# Substitutions in a minibinder against an alkylmercury lyase family protein

The target was a bacterial alkylmercury lyase family protein, possibly a single domain of it.

Target sequence: MKVELLHILDCPNTDIAEANARAALDAIGFVDVAVELVAIRTEAEATNSPFGGSPTLLVDGVDLFPTAPVRSLACRVYSTESGFAGAPTPEQIEAALRGASR

Starting binder: SLAAKLLKRLIKILIDLIKEKLGKKYLENIDPEKMLYDFIKTFVSQTEKPTAKQFIQAFSAVMGIDEKDTYDELEKNGFTDDELDIVLEEVKQ

Computed backbone of the complex, before any changes:
Amino acid sequence: MKVELLHILDCPNTDIAEANARAALDAIGFVDVAVELVAIRTEAEATNSPFGGSPTLLVDGVDLFPTAPVRSLACRVYSTESGFAGAPTPEQIEAALRGASR
Amino acid sequence: SLAAKLLKRLIKILIDLIKEKLGKKYLENIDPEKMLYDFIKTFVSQTEKPTAKQFIQAFSAVMGIDEKDTYDELEKNGFTDDELDIVLEEVKQ
């Protein structure tokens, strides 16, 4: 299992998304799976990746929260239980990881 | 069109708000007009019936800006919730 966090350099949600992904992985027992930060610096990089806005979490190269591709250096919105946010909650990531494992 | 002019105004207001609250360096490596246009498109694509209130909450949360500051900037520029609803409806179509 490979977990990647795609982000733009100035995204205010990168640190929160990383922490939430770490917490979710730990909660389901993937303590040795790293969250790899991947900076998206150009529109070419955004277009050439499964980027859906910053932050995007990929598991084995696939967006954990599938959305339309974003070809610009843009932030992403997540709908959470408490409203809209700039990163998924640990609970959302955990549930998505469990669903992806079949 | 009216909606296109409102969208341009909205984007300018939000750029100014980001510069004021987060600093000009925040946008140094980004095309802010394109970034905000894509944010608005993404928001409306993820929202069944997008409203001005929902957009302001989403933008503020995503950018790390207090909702009050977003409302105050819109009010300062005379940009109303009704005008924002017009923009959101147009972008959704």

Every structure and every verdict on binding here came from computation, not from experiment.

1. The first mutant was M63→H, in the binder's fourth helix, where methionine had rested against target C75. It came out far ahead in the prediction and became the working design. The histidine only grazed target P12 and C75, and binder Q46 lost a hydrogen bond to the backbone of target V77. A shorter, more polar side chain may have suited this spot, but the contacts did not explain the gain.

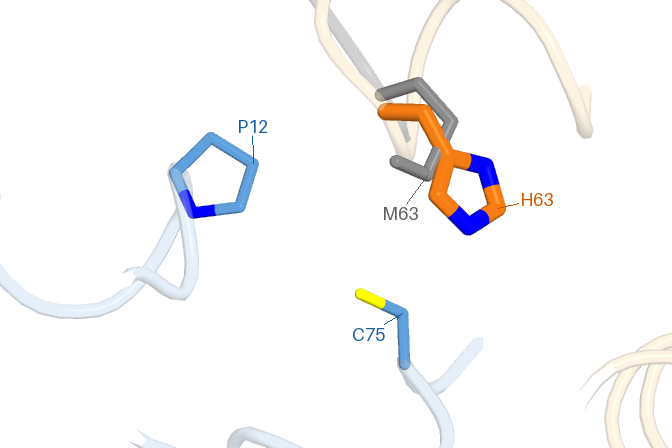
M63→H beside target P12 and C75, with the old side chain in gray, the new one in orange and target residues in blue. Only one of the repeated predictions is pictured each time, with dashes for its possible hydrogen bonds; the text counts only contacts that most of the models share.

2. T47→K changed a binder loop residue that just brushed target F84. The substitution was predicted to be very damaging. Lysine made equally little contact, while binder Q57 lost its hydrogen bond to the F84 backbone and packing around target V77 rearranged. The long, charged side chain may have unsettled its neighbors.

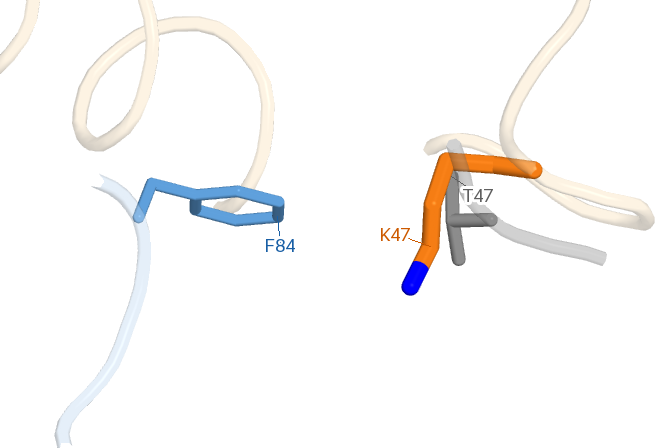
T47→K with target F84.

3. M35→T + F43→M altered two residues of the binder's third helix, which had touched target A74 and F84, respectively. The pair fell far behind the working design in the prediction. Both new residues kept those partners, and nearby packing even grew, so the contacts offered no clear cause. Neither substitution could be blamed individually.

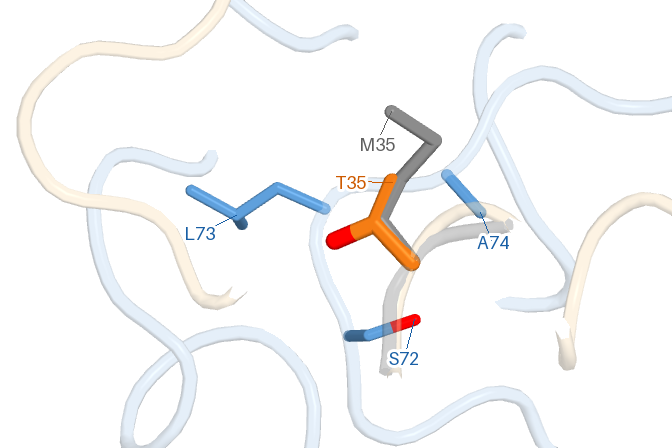
M35→T with target S72, L73 and A74.

4. F43→L replaced the binder ring that lay against target F84. This was expected to hurt badly. Leucine still reached F84, though binder V62 lost contact with target G86. Since methionine here had also been part of a poor mutant, the target's ring probably favored an aromatic partner over a merely hydrophobic one.

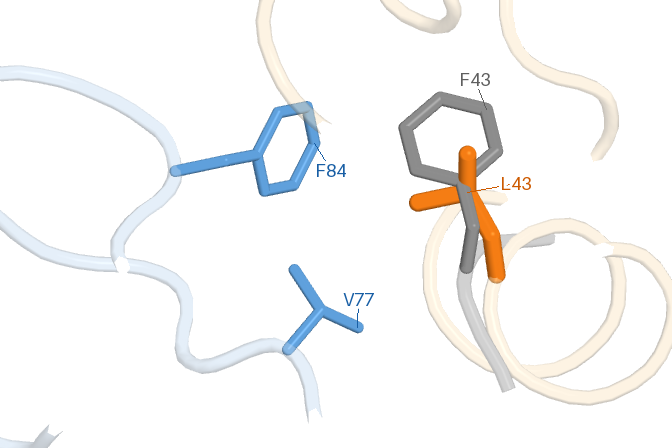
F43→L with target V77 and F84.

5. Y26→W + A58→M enlarged a second-helix residue touching target D10 and a fourth-helix residue touching target F84. The prediction put this mutant far behind. No reliable bound arrangement emerged, so there were no new contacts to interpret. Crowding was plausible at either position.

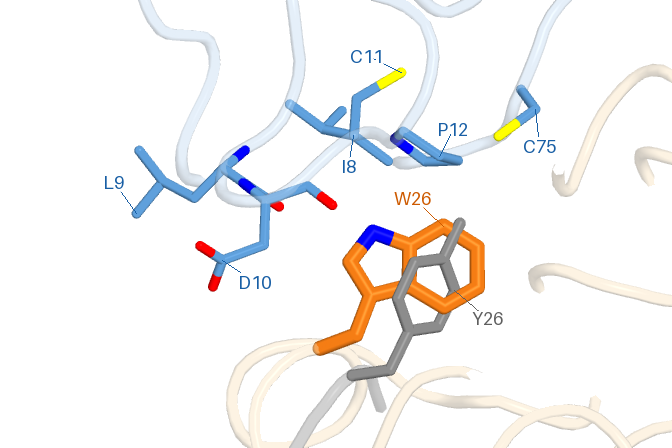
Y26→W with the target stretch from I8 to P12, and C75.

6. M35→F put a ring where methionine had met target A74. It was predicted to be damaging. Phenylalanine spread across target I8, L73, A74 and C75, but neighboring binder K34 no longer packed against target E43 and S72. The added bulk seemed to win its contacts at the lysine's expense.

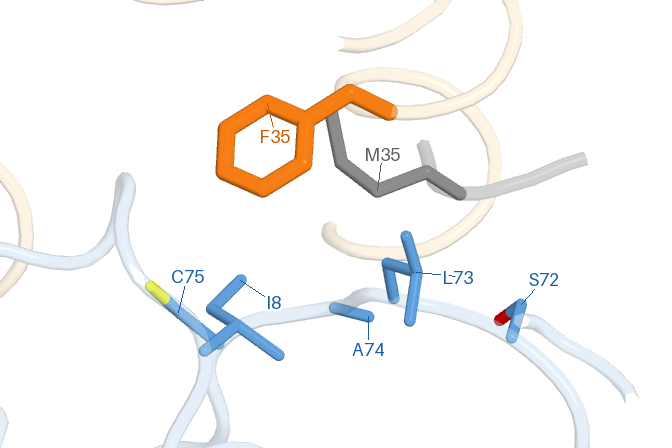
M35→F with target I8, S72, L73, A74 and C75.

7. A58→S added a hydroxyl to the small binder side chain sitting against target F84. In the prediction it came out behind by a wide margin. Serine kept that contact, and binder Q46 regained its hydrogen bond to the backbone of target V77. The likely cost was placing a polar group against a nonpolar ring, where it would lose access to water.

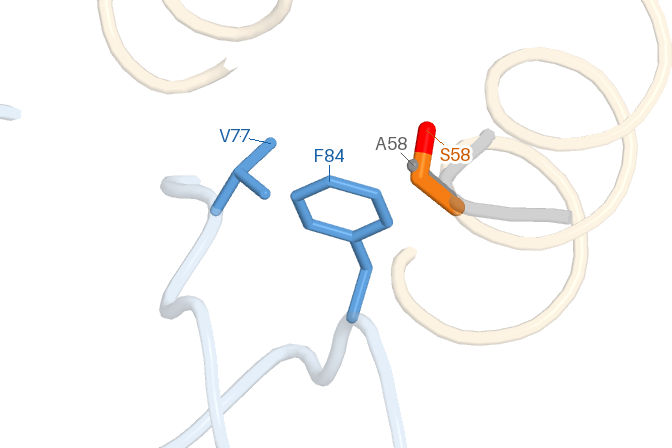
A58→S with target V77 and F84.

8. D38→M + T42→Y changed successive turns of the third helix, where aspartate had hydrogen-bonded to target S72 and threonine had leaned on target V77. Together they were expected to hurt greatly. Methionine lost the hydrogen bond and scarcely reached S72. Tyrosine stayed on V77, but binder Q46 came off it. Either the missing polar contact or the larger ring could have been responsible.

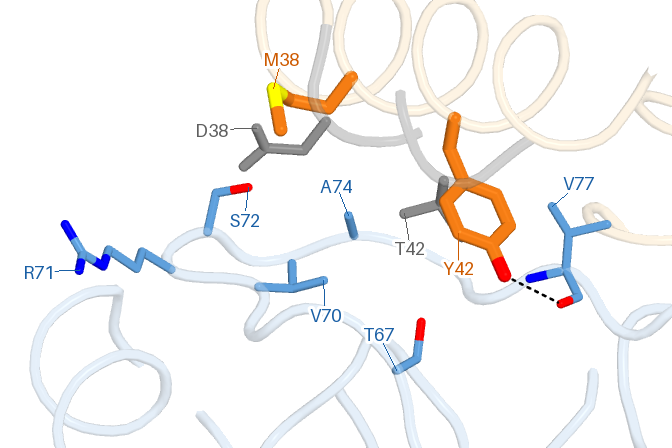
D38→M + T42→Y with target residues including V70, S72 and V77.

9. D38→E kept the charge but lengthened the binder side chain that bonded to target S72. The change was predicted to be severely damaging. Glutamate lay against target V70 and A74 without that hydrogen bond, and binder K34 lost its packing on target E43 and S72. Negative charge alone was apparently not enough, and reach mattered too.

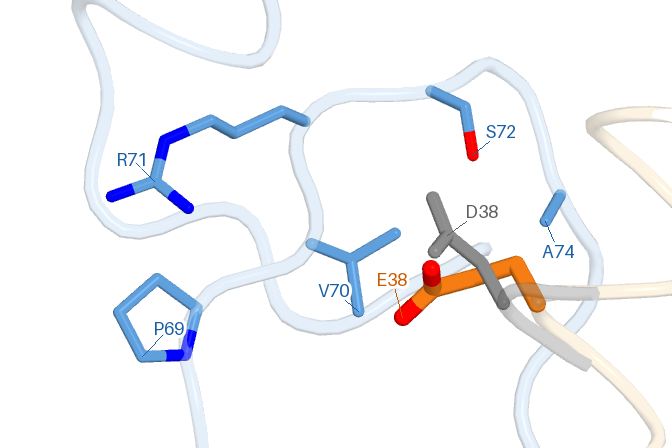
D38→E with target residues including V70, S72 and A74.

10. Q46→Y replaced a third-helix glutamine in contact with target V77. This mutant finished far behind in the prediction. Tyrosine kept the contact and added a hydrogen bond to the V77 backbone, so the contacts did not account for the loss. The ring may simply have been too large to sit comfortably.

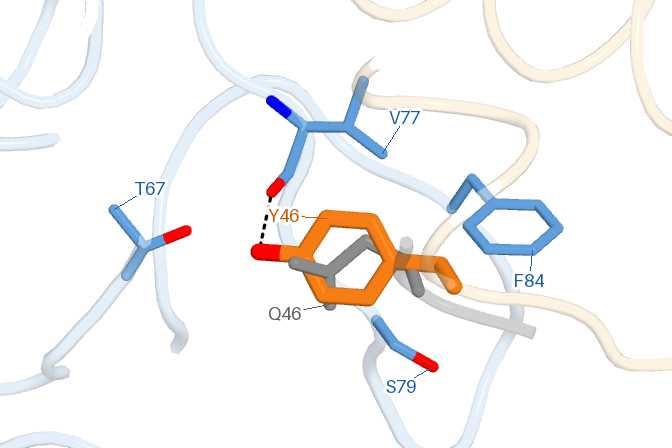
Q46→Y with target T67, V77, S79 and F84.

11. M35→F + T42→I changed binder residues that had touched target A74 and V77, respectively. Relative to the working design, the combination was expected to hurt. Phenylalanine again covered target I8, L73, A74 and C75 while binder K34 lost packing, and isoleucine met target V70 instead of V77. The result resembled M35→F alone, suggesting that the ring was enough to explain it.

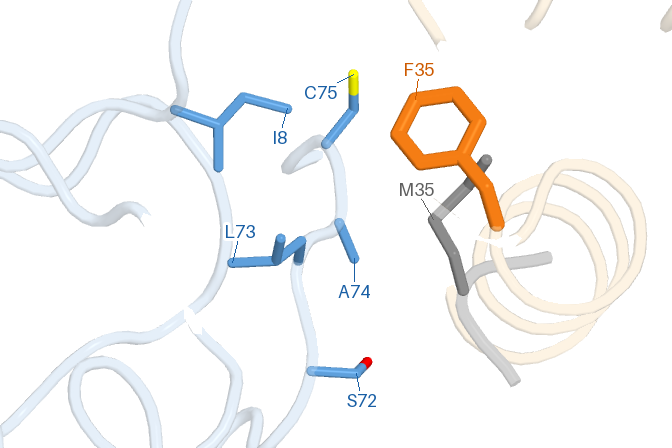
M35→F with target I8 and the stretch from S72 to C75.

12. T47→W + V62→M combined a loop position skimming target F84 with a fourth-helix valine nestled among target C75, V77 and G86. The valine's backbone had also hydrogen-bonded to target N13. The pair was predicted to be highly damaging, and the binder could not be placed on the target with confidence. One or both larger side chains may have kept the surfaces from fitting together.

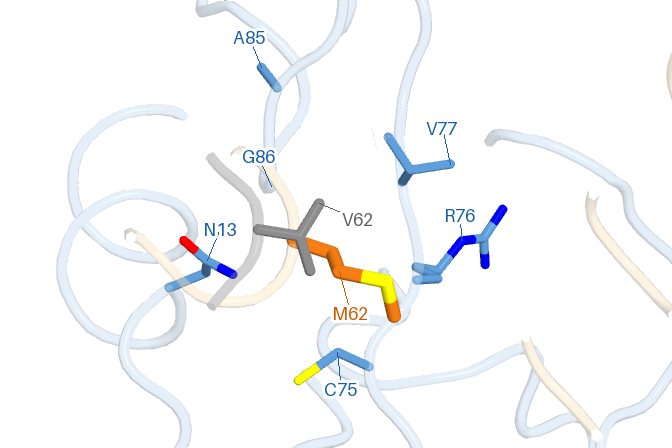
V62→M with target residues including N13, C75, V77 and G86.

13. D38→S + Q46→N shortened the binder's hydrogen-bond partner for target S72 and one of its contacts with target V77. The prediction left this mutant a long way behind. Serine preserved the hydrogen bond, but binder K34 lost packing on target E43 and S72. Asparagine left V77 and only brushed target T67. Either shortening could have loosened the fit.

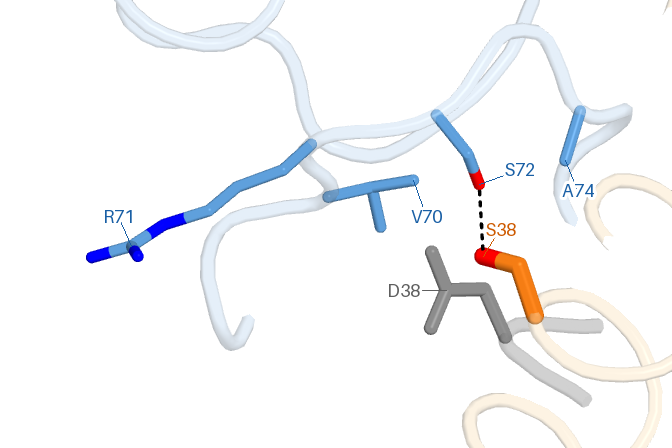
D38→S with target V70, R71, S72 and A74.

14. D31→E lengthened an acidic binder loop residue lying near target E43, another acid. It was predicted to be tolerated, with essentially no change, and the working design kept D31. Glutamate left the like charges close together, so any repulsion presumably remained.

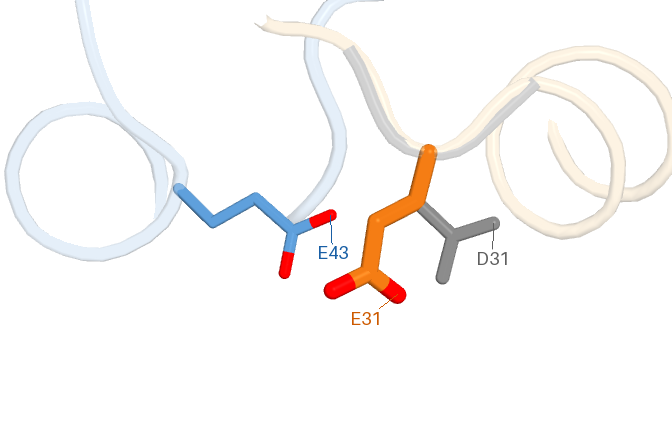
D31→E with target E43.

15. D38→S, now alone, replaced the aspartate bonded to target S72. It was expected to hurt considerably. The hydrogen bond survived, but binder K34 again lost contact with S72. Glutamate had kept the charge and serine the bond, and neither had sufficed. The position seemed to need a short side chain that was also charged.

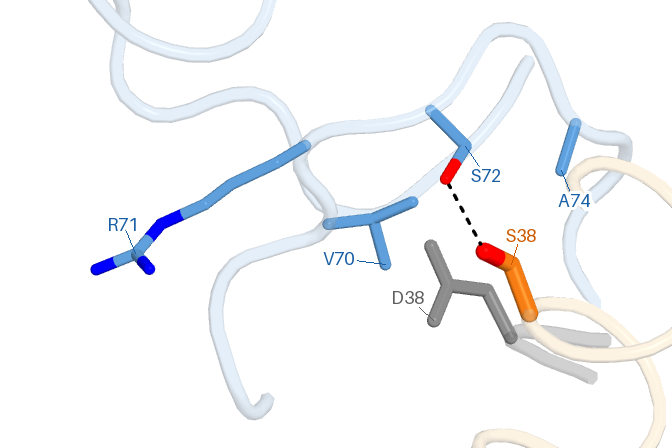
D38→S beside target S72, with V70, R71 and A74.

16. Y26→F + A58→V removed a hydroxyl from the ring touching target D10 and enlarged the alanine against target F84. The mutant came out far behind in the prediction. Phenylalanine added contact with target I8 and valine with target V77, but binder Q57 lost both its packing and its hydrogen bond at F84. Valine may have pushed that neighbor away, although the two substitutions were not separated.

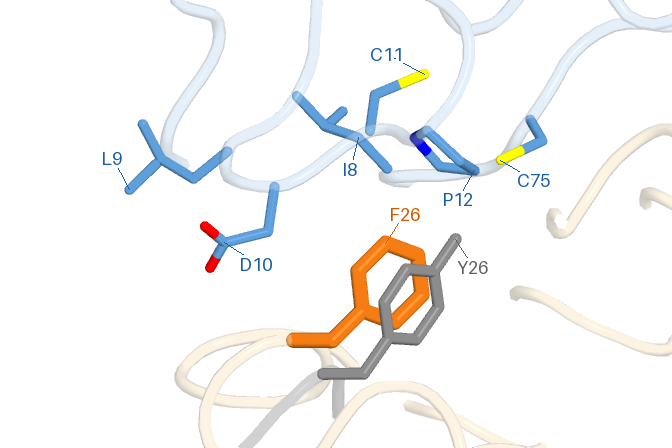
Y26→F with target residues including I8, D10 and P12.

17. M35→S + Q46→V placed smaller side chains at third-helix positions that had touched target A74 and V77. The pair was predicted to be advantageous and became the working design. Serine kept A74 and hydrogen-bonded to the backbone of target L73, while valine fitted against target V77, S79 and F84. Binder F39 gained contact with target C75, and binder T42 met target R76 and bonded to the V77 backbone. The smaller residues probably let the helix settle closer to the target loop, though neither could be credited alone.

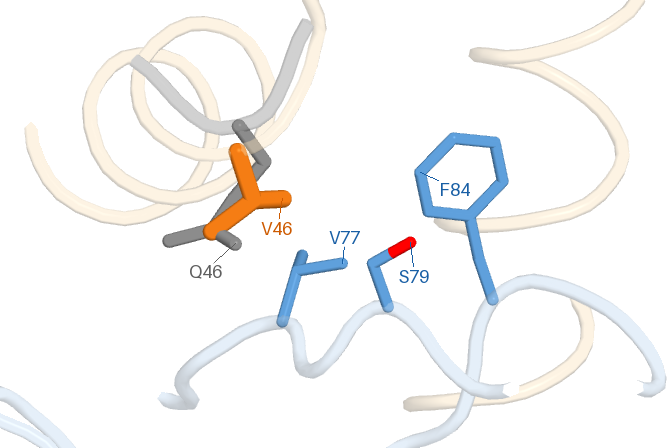
Q46→V with target V77, S79 and F84.

The best design overall carried M35→S + Q46→V + M63→H. It came out far ahead of the starting binder in the prediction, with a confidently modelled interface.

Final binder: SLAAKLLKRLIKILIDLIKEKLGKKYLENIDPEKSLYDFIKTFVSVTEKPTAKQFIQAFSAVHGIDEKDTYDELEKNGFTDDELDIVLEEVKQ

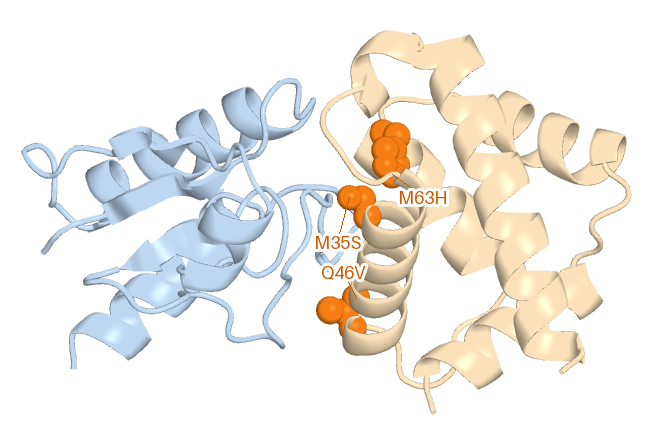
The final complex, with the target in pale blue, the binder in pale orange and side chains that differ from the start as orange spheres.

The predictions favored a binder whose third and fourth helices fitted closely against the target's loops, especially V70 to V77 and the region around F84. Around target V77 and F84, they favored an aromatic ring at binder F43 and a small, nonpolar A58, with binder Q57 bonding to the target backbone. Binder F39 and V62 covered target C75 and V77. At target S72, they preferred the short, acidic binder D38, alongside binder K34 and its salt bridge to target E43.

At binder position 63, histidine was much preferred to methionine. A small hydrogen-bonding serine at 35 and a compact hydrophobic valine at 46 were favored as a pair, with binder T42 bonding to the target backbone between them.

The binder changes to avoid, by these predictions, were aromatic rings at 35 or 46, lysine at 47, a hydroxyl at 58, loss of the ring at 43 and replacement of the aspartate at 38. Larger residues at 26, 42, 58 and 62 were also suspect, though they appeared only in double mutants. Extra contacts alone were a poor guide to predicted binding, particularly when neighboring residues lost their own.